The starting design was an antibody Fv for which no reliable placement was found on its target, a PqqD family chaperone of lasso peptide biosynthesis from Cellulosilyticum (possibly a single domain of it). All structures and effects described here were computed, with the predictions judged at the interface, and none was measured.

Target: MKKEKKLFGKEQLTLQSIVIQKKEMYLTDLDEDKVMMDLDSGNYYALNSVGASIWEAIEEAISIEAVVQKLMDEYEVEQDVCTSQVINYLQLLYNSDLIMSMN

Starting design: VH: EVQLVESGGGLVQPGGSLRLSCVASGFTFSDNGMNWVRQAPGKGLEWLSYINNDGSTIYYADSVKGRFTISRDNAKNSMYLQMNSLRAEDTAVYYCVRGDLNELLVSNEDYSKSWGQGTLVTVSS VL: DIVMTQSPLSLPVTPGEPASISCRSSQSPNFPRLTTLDWYLQKPGQSPQLLIYLRKLRFSGVPDRFSGSGSGTDFTLKISRVEAEDVGVYYCMQEDGGLTFGQGTRLEIK

The predicted pose of the binder on its target:
Amino acid sequence: MKKEKKLFGKEQLTLQSIVIQKKEMYLTDLDEDKVMMDLDSGNYYALNSVGASIWEAIEEAISIEAVVQKLMDEYEVEQDVCTSQVINYLQLLYNSDLIMSMN
Amino acid sequence: EVQLVESGGGLVQPGGSLRLSCVASGFTFSDNGMNWVRQAPGKGLEWLSYINNDGSTIYYADSVKGRFTISRDNAKNSMYLQMNSLRAEDTAVYYCVRGDLNELLVSNEDYSKSWGQGTLVTVSS
Amino acid sequence: DIVMTQSPLSLPVTPGEPASISCRSSQSPNFPRLTTLDWYLQKPGQSPQLLIYLRKLRFSGVPDRFSGSGSGTDFTLKISRVEAEDVGVYYCMQEDGGLTFGQGTRLEIK
């Protein structure tokens, strides 16, 4: 098995990037937040309601642009704020190996 | 048992330099982000710097940016803080702290921000 | 940058009585990131130890007399009945590109 040089510094996501959950997670409530459990590792991840909406939106392959549009339909937020925050959040999930990019 | 052991503290004159080390055991060091936090005598906690698992992401607090350099050597289970241009206000106990700056992970078998016992740096003429 | 403001900064308490510590964050809720809030206790001569994470969840081994609450920018740590071993400095903390601590609340037995 050969290691690729791109294991360091994951690629930057863009509005055109297509993303999908890497694996299914078990979600449960903690008051107004969600807790997401990786059944393979036993790790827990906490999301607020907006983060949970993003996670659900990427259950099937979808562009980041379309995720932004879905959130703008659900929340009162300026487009440029929503765009930057969603890209940054999905980048965090991608860097944490929780989602895949299909570029 | 998770253990973090700091070393390299001591007395140094203003303008001088010191290099702190933190040796880790009891967990997979190369899978974890690491932090430096300091506490001046009788004062509160001040975060200084973060380095992720492979060193590709590094953050600094404004108070030390440009003077301090964080690094790691995963083969030696070690993290370092190179401190240059030291000032009297840098006098503190310096802690190494295990933990990713990743708000997504709230629990696992080793969850917690593990702290070392600290090493004292005194900057005095 | 976050500023975390604790109140009170000094808290003398009679053993057996309740104590309450407030923490206020200058940061608006992150969209879409979770707003974290942890509580630490630093006992005399020791490193800080985690008490409460995610605003209200007790860390393993923490007695149930400790409870956390709050949302938005206002958070509270309560001790229902203070014991001698609870002496030390309590810090609230948030993550946002770093670790930001409150100034600390020194709890002492009077």
């Amino acid at each position: 098995m050969k290691k690729e040089k791109k294991l360091f510094g994951k690629e930057q996501l863009t509005l055109q990037s297509i993303v999908i959950q890497k694996k299914e997670m078990y979600l449960t409530d903690l008051d107004e937040d969600k807790v997401m459990m990786d059944l393979d590792s036993g790790n827990y991840y906490a999301l607020n309601s907006v983060g949970a909406s993003i996670w659900e939106a990427i259950e099937e392959a979808i562009s980041i642009e379309a995720v932004v549009q879905k959130l703008m339909d659900e929340y009162e937020v300026e487009q440029d704020v929503c765009t930057s925050q969603v890209i940054n959040y999905l980048q965090l999930l991608y860097n944490s190996d929780l989602i895949m990019s299909m570029n | 048992e998770v253990q973090l052991v700091e070393s390299g503290g001591g007395l140094v004159q203003p303008g001088g330099s010191l290099r702190l080390s933190c040796v880790a055991s009891g967990f997979t060091f190369s899978d974890n982000g690491m932090n430096w936090v300091r506490q001046a005598p009788g004062k509160g906690l001040e975060w200084l710097s973060y380095i992720n698992n492979d060193g590709s992401t590094i953050y600094y607090a404004d108070s030390v940016k440009g003077r301090f350099t964080i690094s790691r050597d995963n083969a030696k289970n070690s993290m370092y803080l190179q401190m240059n241009s030291l000032r009297a206000e840098d006098t503190a106990v310096y802690y190494c702290v295990r933990g990713d700056l990743n708000e997504l992970l709230v629990s696992n078998e080793d969850y917690s921000k593990s702290w070392g016992q600290g090493t004292l740096v005194t900057v005095s003429s | 940058d976050i500023v975390m403001t604790q109140s009170p900064l000094s808290l003398p308490v009679t053993p057996g009585e309740p104590a309450s510590i407030s923490c206020r964050s200058s940061q608006s809720p992150n969209f879409p990131r979770l707003t974290t809030l942890d509580w630490y206790l630093q006992k005399p001569g020791q490193s800080p130890q985690l008490l409460i994470y995610l605003r209200k969840l007790r860390f393993s081994g923490v007695p149930d007399r400790f409870s956390g609450s709050g949302s938005g920018t206002d958070f509270t740590l309560k001790i229902s009945r203070v014991e001698a071993e609870d002496v030390g400095v309590y810090y609230c903390m948030q993550e946002d590109g770093g670790l930001t601590f409150g100034q600390g609340t020194r709890l002492e037995i009077k």

Binder residues carry H: or L: for the heavy or light chain and are numbered sequentially along each. Target residues have no prefix. Each trial edited the parent sequence, meaning the best design up to then.

Trial 1 combined H:S107Q in CDR-H3, L:F31M in CDR-L1 and L:R55V in CDR-L2, none of which had known contacts. The resulting complex was predicted to be looser than with the parent sequence. The variant could not be placed either, so no contacts explained the drop.

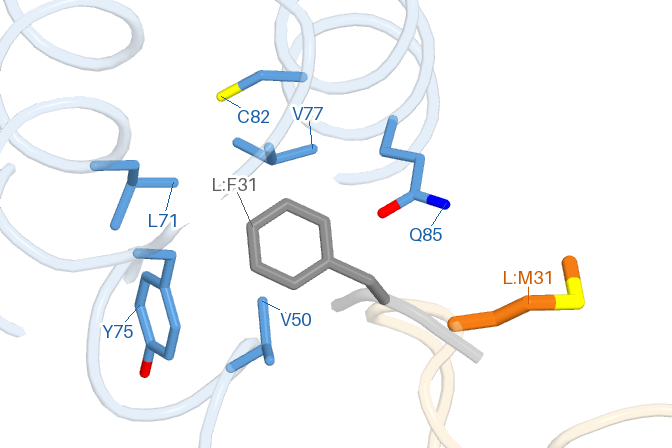
L:F31M with target V50, Y75 and V77, showing the old side chain in gray, the new one in orange and target residues in blue. Here and below, any dashes link polar atoms that lie close in one sampled model; the discussion ignores those that don't recur across predictions.

Trial 2 made H:L105F in CDR-H3, with L:L54F and L:L57P in CDR-L2, again without a pose to start from. This variant was predicted to be a weaker binder than the parent sequence. Its placement stayed uncertain and the cause unknown.

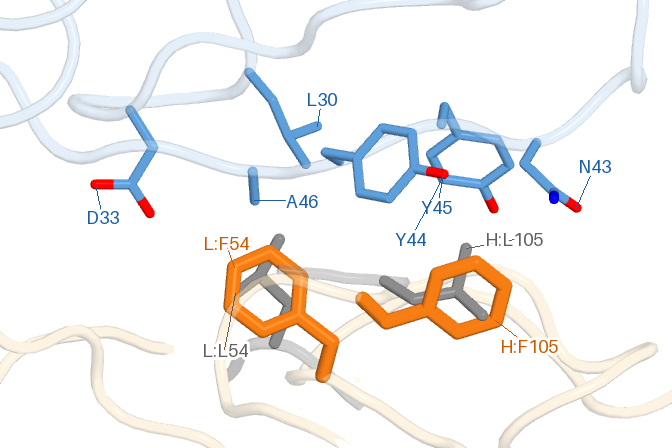
H:L105F and L:L54F with target L30, D33, Y44 and Y45.

Trial 3 paired H:L105I with L:P29W and L:P32I, replacing CDR-L1 prolines that had no assignable contacts. Predicted binding improved, and the variant became the parent sequence. A credible pose appeared, with L:I32 against the target's helical V50, I54, Q85, V86 and Y89 and its backbone hydrogen bonded to N48. H:I105 lay on N43 and Y45, while L:W29 only grazed Q85. Replacing proline frees a backbone NH, and isoleucine suits this largely hydrophobic patch, so L:P32I plausibly helped, though it was not tested alone.

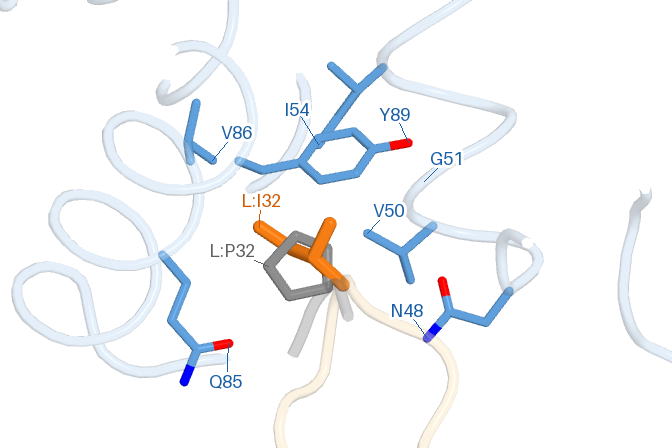
L:P32I with target N48, V50, I54, Q85, V86 and Y89.

Trial 4 made H:Y59M, L:W29L and L:I32T. H:Y59, in CDR-H2, had brushed E4, K5 and K6, L:W29 had brushed Q85, and L:I32 had occupied the helical patch. Computed scoring placed the variant below the parent sequence. It no longer docked convincingly. Threonine is smaller and more polar than isoleucine, so the change at L:32, the best connected of these sites, was the likeliest cause.

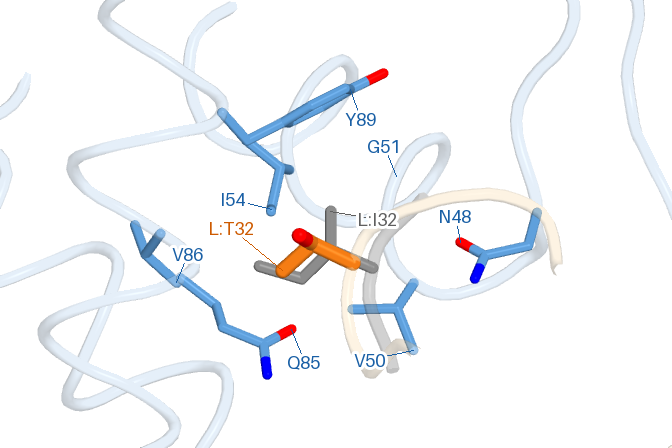
L:I32T with target V50, I54, V86 and Y89.

Trial 5 made L:N30S, L:I32P and L:T35S, all in CDR-L1. L:N30 had lightly touched N48 and Q85, L:I32 had sat in its patch, and L:T35 had no lasting partner. With these edits, the binder was predicted to bind far less tightly. The pose was lost. Proline cannot donate a backbone hydrogen bond and restricts the loop, which fitted the lack of a pose in the earlier designs carrying L:P32.

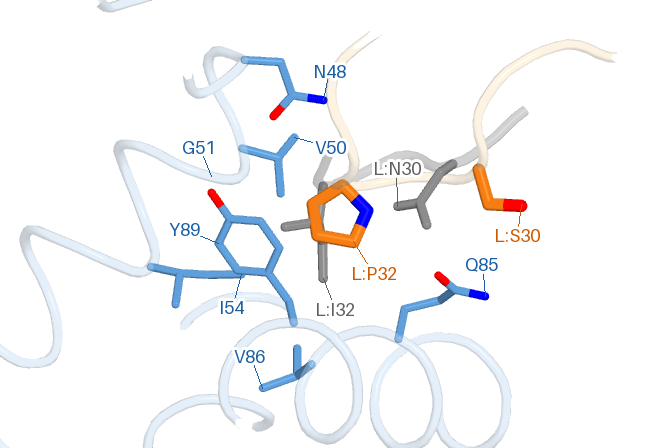
L:I32P and L:N30S with target N48, V50, Q85 and Y89.

Trial 6 made H:T57D, H:Y59T and L:N30L. The old contacts were all faint: H:T57 with K6 and F8, H:Y59 with E4 to K6, and L:N30 with N48 and Q85. The complex was predicted to be about as tight as before, and the parent sequence was kept. The edited CDR-H2 residues lost touch with the target, while L:L30 kept the same light contacts. As the binder moved, L:F31 gained Y75 and L:I32 a backbone bond to Q85, but H:W47 left K3 and L:K56 lost its salt bridge to E32. The edited positions seemed peripheral.

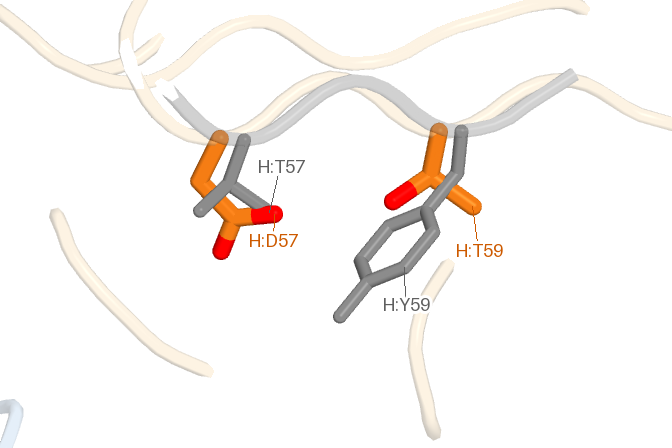
H:T57D and H:Y59T, with the old binder laid onto the new pose and no target residue near enough to draw.

Trial 7 made H:L101I, L:F31Y and L:R55T. H:L101 had no regular contact, and L:R55 had formed a salt bridge with D33. L:F31 had nestled among V50, V77, C82 and Q85, with backbone bonds to N48 and Q85. The variant was predicted to bind more weakly than the parent sequence. No dependable pose remained. A hydroxyl in a mostly nonpolar pocket or the missing positive charge could have been responsible.

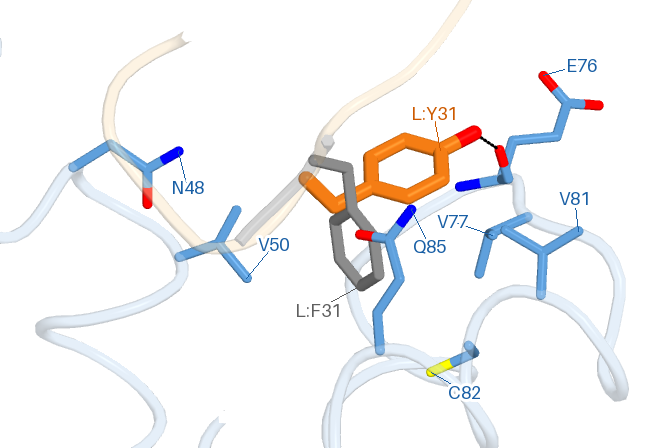
L:F31Y with target N48, V50, V77, C82 and Q85.

Trial 8 combined L:F31Y at the same pocket with H:S107D and L:G98S. H:S107 had skimmed Y44, and L:G98, in CDR-L3, had skimmed K3. Predicted binding deteriorated. The binder again could not be placed, this time with L:R55 intact. That pointed toward the tyrosine shared with trial 7, whose hydroxyl may have been costly to bury, without proving it.

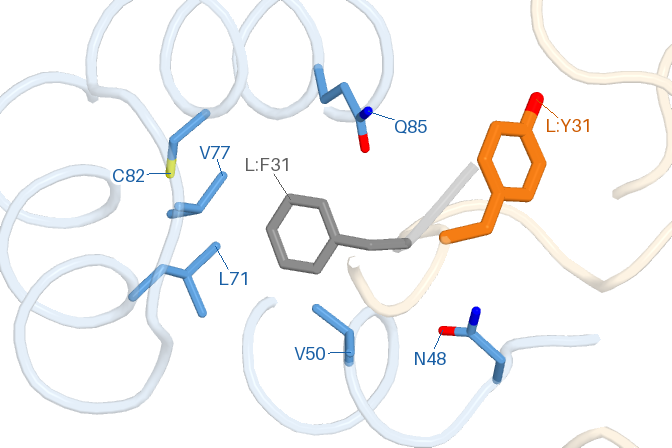
L:F31Y with target V50, L71, V77 and C82.

Trial 9 made L:F31W, L:R55H and L:D96W. L:F31 had filled its pocket, L:R55 had paired with D33, and L:D96 had only just reached K3. Computed scoring put the variant about level with the parent sequence, which was retained. L:W31 kept the backbone bonds and extended to L71 and Y75, so the pocket could accept a larger ring. L:H55 merely grazed D33 and L:W96 found no partner. The binder also shifted, separating H:W47 from K3 and L:K56 from E32. Extra packing may have offset the lost salt bridges.

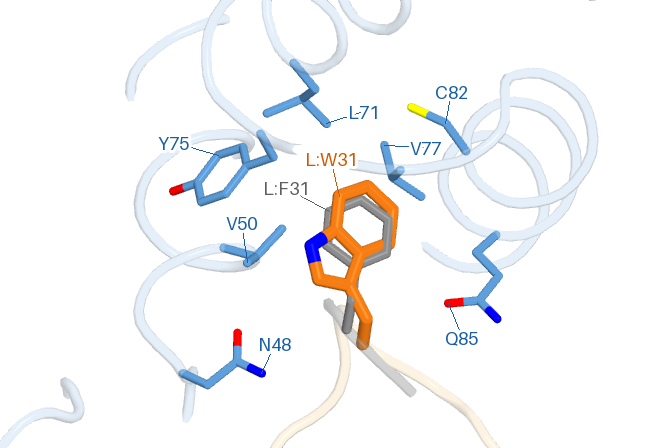
L:F31W with target V50, L71, Y75, V77 and C82.

Trial 10 made H:V106M, L:N30T and L:R33Y. H:V106 had bonded backbone to backbone with Y44, L:N30 had brushed N48 and Q85, and L:R33 had leaned on Y89 and L92. With these edits, the binder was predicted to bind more tightly, and they were carried forward. H:M106 kept the backbone bond and added packing against Y44 and A46. L:Y33 lay against K2 and Q85, and L:T30 grazed Q85. In the adjusted pose, H:N102 reached L92, H:E103 reached K2 and H:Y59 reached K3, while H:W47 left K3 and L:F31 lost its backbone bond to Q85. Methionine's longer reach over the strand may have helped, as may removing a charge from beside Y89 and L92.

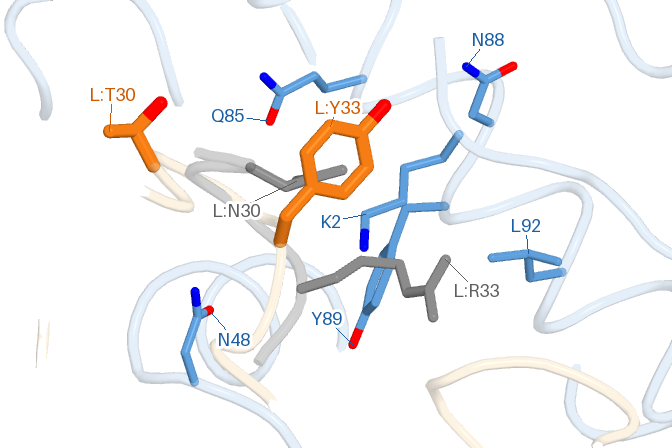
L:R33Y and L:N30T with target K2, Q85, Y89 and L92.

Trial 11 made H:Y111F, L:K56T and L:E95N. H:Y111, in CDR-H3, had no consistent contact, L:K56 had rested on D31 and formed a salt bridge with it, and L:E95 had grazed K2. The complex was predicted to be far tighter, and this variant became the parent sequence. H:F111 settled against Y44 and A46, L:T56 hydrogen bonded to D31, L:N95 had no partner, and H:Y59 left K3. Shedding the hydroxyl probably let the H:111 ring sit on a nonpolar strand surface, although its share of the gain was not isolated.

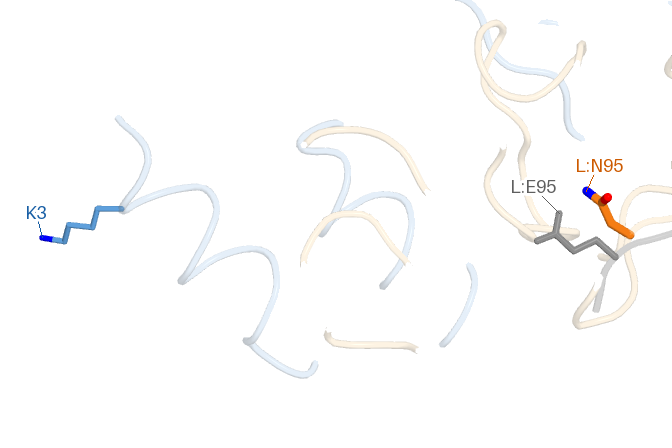
L:E95N with target K3.

Trial 12 made L:L34P, L:R55K and L:L99Y. L:L34 had covered D33, A46, L47 and N48, L:R55 had lain along E32 with salt bridges to E32 and D33, and L:L99 had no stable contact. The variant was predicted to be a much weaker binder than the parent sequence. L:K55 kept the salt bridges but not the packing, L:P34 lost N48, and L:Y99 stayed unengaged. The binder moved, and CDR-H3 suffered too: H:L104 left N88, H:S107 left Y45, and H:M106 lost the backbone bond to A46 that it had in the parent sequence. Proline may have distorted CDR-L1 and displaced the neighbouring loop.

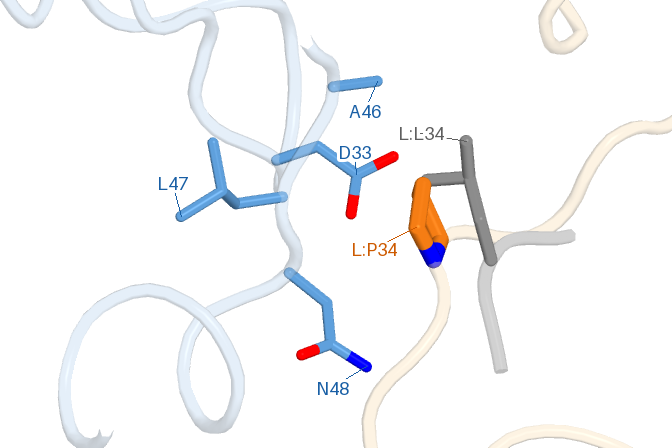
L:L34P with target D33, A46, L47 and N48.

Trial 13 repeated L:L34P and L:R55K, from the same starting contacts, with H:N32Y at a CDR-H1 position that had none. Predicted binding deteriorated sharply. L:P34 held only A46 and L47, L:K55 paired only with E32, and H:Y32 found no partner. The same CDR-H3 contacts disappeared, despite new ones from H:W47 to K3, H:N102 to S96 and H:M106 to Y45. The repetition implicated the shared edits but could not separate them.

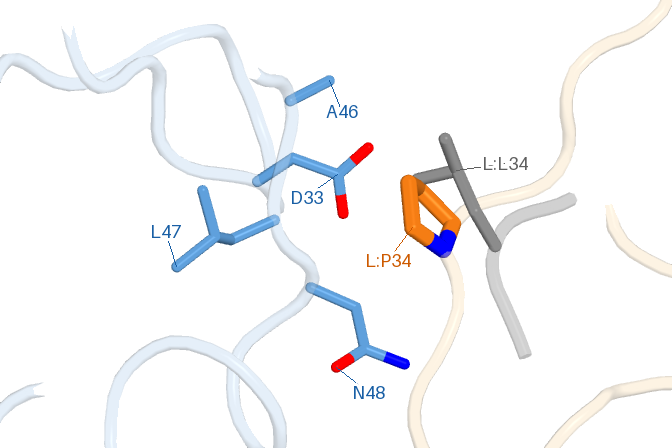
L:L34P with target D33, A46, L47 and N48.

Trial 14 made H:M106V, H:N108E and L:R55K. H:M106 had paired its backbone with A46, H:N108 had packed against Y44 and hydrogen bonded to its backbone, and L:R55 had engaged E32 and D33. Computed scoring placed the variant far below the parent sequence. H:V106 touched Y45 but lost the backbone bond, H:E108 disengaged, and L:K55 kept the salt bridges. In the altered pose, H:S107 left Y45, H:F111 left Y44, and H:L104 traded N88 for L93. CDR-H3 seemed to have peeled off the strand, perhaps because glutamate lacks the hydrogen bond donor of asparagine's amide.

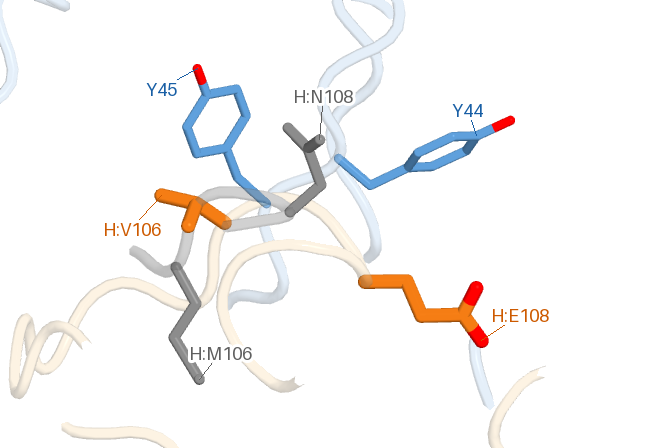
H:M106V and H:N108E with target Y44 and Y45, with the old binder laid onto the new pose.

Trial 15 made H:M106V, H:F111Y and H:S112K. H:M106 had bonded to the A46 backbone, H:F111 had rested on Y44 and A46, and H:S112 had no persistent contact. With these edits, the binder was predicted to bind much less tightly. H:V106 kept the backbone bond, but neither H:Y111 nor H:K112 engaged the target. The binder shifted so that H:I105 gained L47, while H:N108 lost a hydrogen bond to the Y44 backbone and L:R55 its packing against E32. Tyrosine at H:111 was unengaged here just as before trial 11, supporting a preference for phenylalanine.

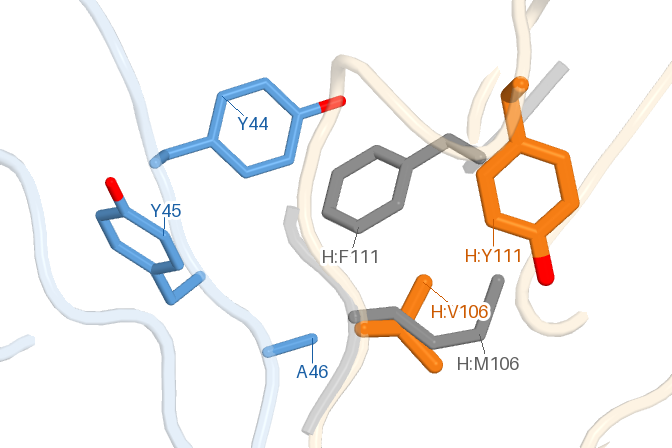
H:M106V and H:F111Y with target Y44, Y45 and A46.

Trial 16 made H:M106H, H:F111G and L:F31L. H:M106 and H:F111 had held the strand at A46 and Y44, while L:F31 had bonded to N48 and sat among V50, L71, Y75, V77, C82 and Q85. The complex was predicted to be far looser than with the parent sequence. No trustworthy pose was found. Removing aromatic rings from separate patches at once probably cost too much packing, and the histidine's part was unclear.

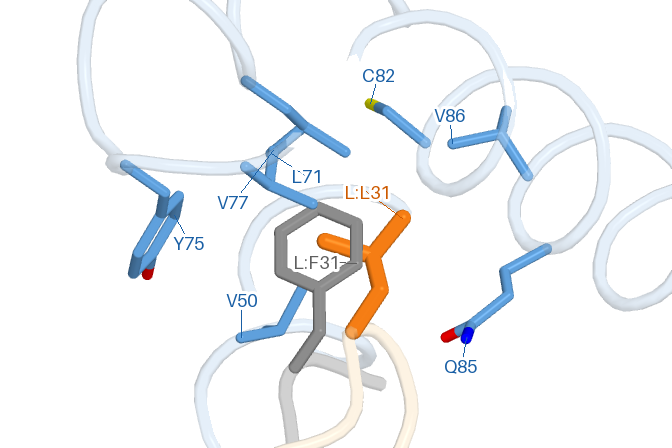
L:F31L with target V50, L71, Y75, V77 and C82.

Trial 17 made H:N102Y, L:I32L and L:T56I. H:N102 had touched L92, L:I32 had filled the helical patch with backbone bonds to N48 and Q85, and L:T56 had hydrogen bonded to D31. The variant was predicted to be about as effective a binder as the parent sequence, which stayed in place. L:L32 reproduced the isoleucine's contacts, suggesting that either aliphatic shape fitted. H:Y102 moved to M1 and the K2 backbone, and L:I56 exchanged the hydrogen bond for packing against L30 and D31. With the shift in pose, L:R55 gained a salt bridge to D31 and H:F111 left A46, so gains and losses may have cancelled.

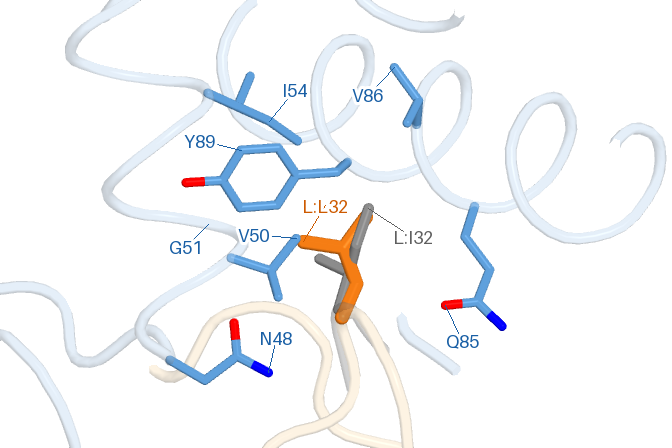
L:I32L with target N48, V50, I54, V86 and Y89.

The best design was that of trial 11, which also carried the edits of trials 3 and 10. It had a confidently modelled interface and was predicted to bind far better than the start.

Final design: VH: EVQLVESGGGLVQPGGSLRLSCVASGFTFSDNGMNWVRQAPGKGLEWLSYINNDGSTIYYADSVKGRFTISRDNAKNSMYLQMNSLRAEDTAVYYCVRGDLNELIMSNEDFSKSWGQGTLVTVSS VL: DIVMTQSPLSLPVTPGEPASISCRSSQSWTFIYLTTLDWYLQKPGQSPQLLIYLRTLRFSGVPDRFSGSGSGTDFTLKISRVEAEDVGVYYCMQNDGGLTFGQGTRLEIK

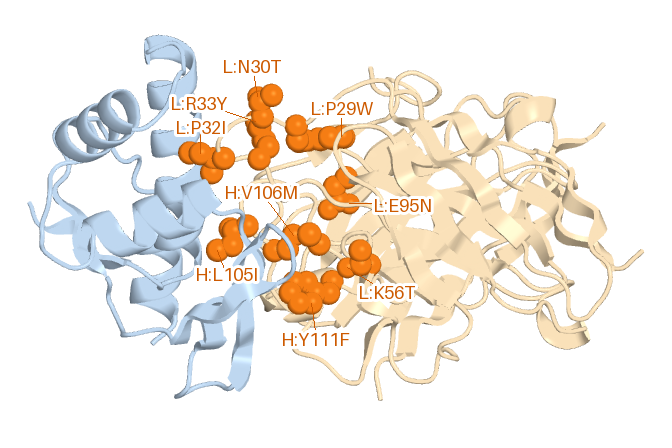
The whole final complex, with the target in pale blue, the binder in pale orange and side chains that differ from the start as orange spheres.

The predictions favored hydrophobic CDR-L1 side chains on the target's helices. The pocket of V50, L71, Y75, V77 and C82 took phenylalanine or tryptophan at L:31, and the patch of V50, I54, V86 and Y89 took isoleucine or leucine at L:32. The backbone of L:31 to L:33 bonded to N48, with L:L34 covering A46 and L47.

They also favored CDR-H3 running along the Y44 to A46 strand, with backbone pairing from H:M106 and H:N108 and a phenylalanine at H:111. Aliphatic H:L104 and H:I105 covered Y89 and L92. The acidic stretch from D31 to D33 suited arginine at L:55 and did not appear to need a charge at L:56, while contacts with the target's N-terminus seemed dispensable.

Because edits always came in groups, the cautions are inferences. The predictions disfavored designs with proline at L:32 or L:34, threonine at L:32, tyrosine or leucine at L:31, lysine at L:55, glutamate at H:108, or tyrosine or glycine at H:111.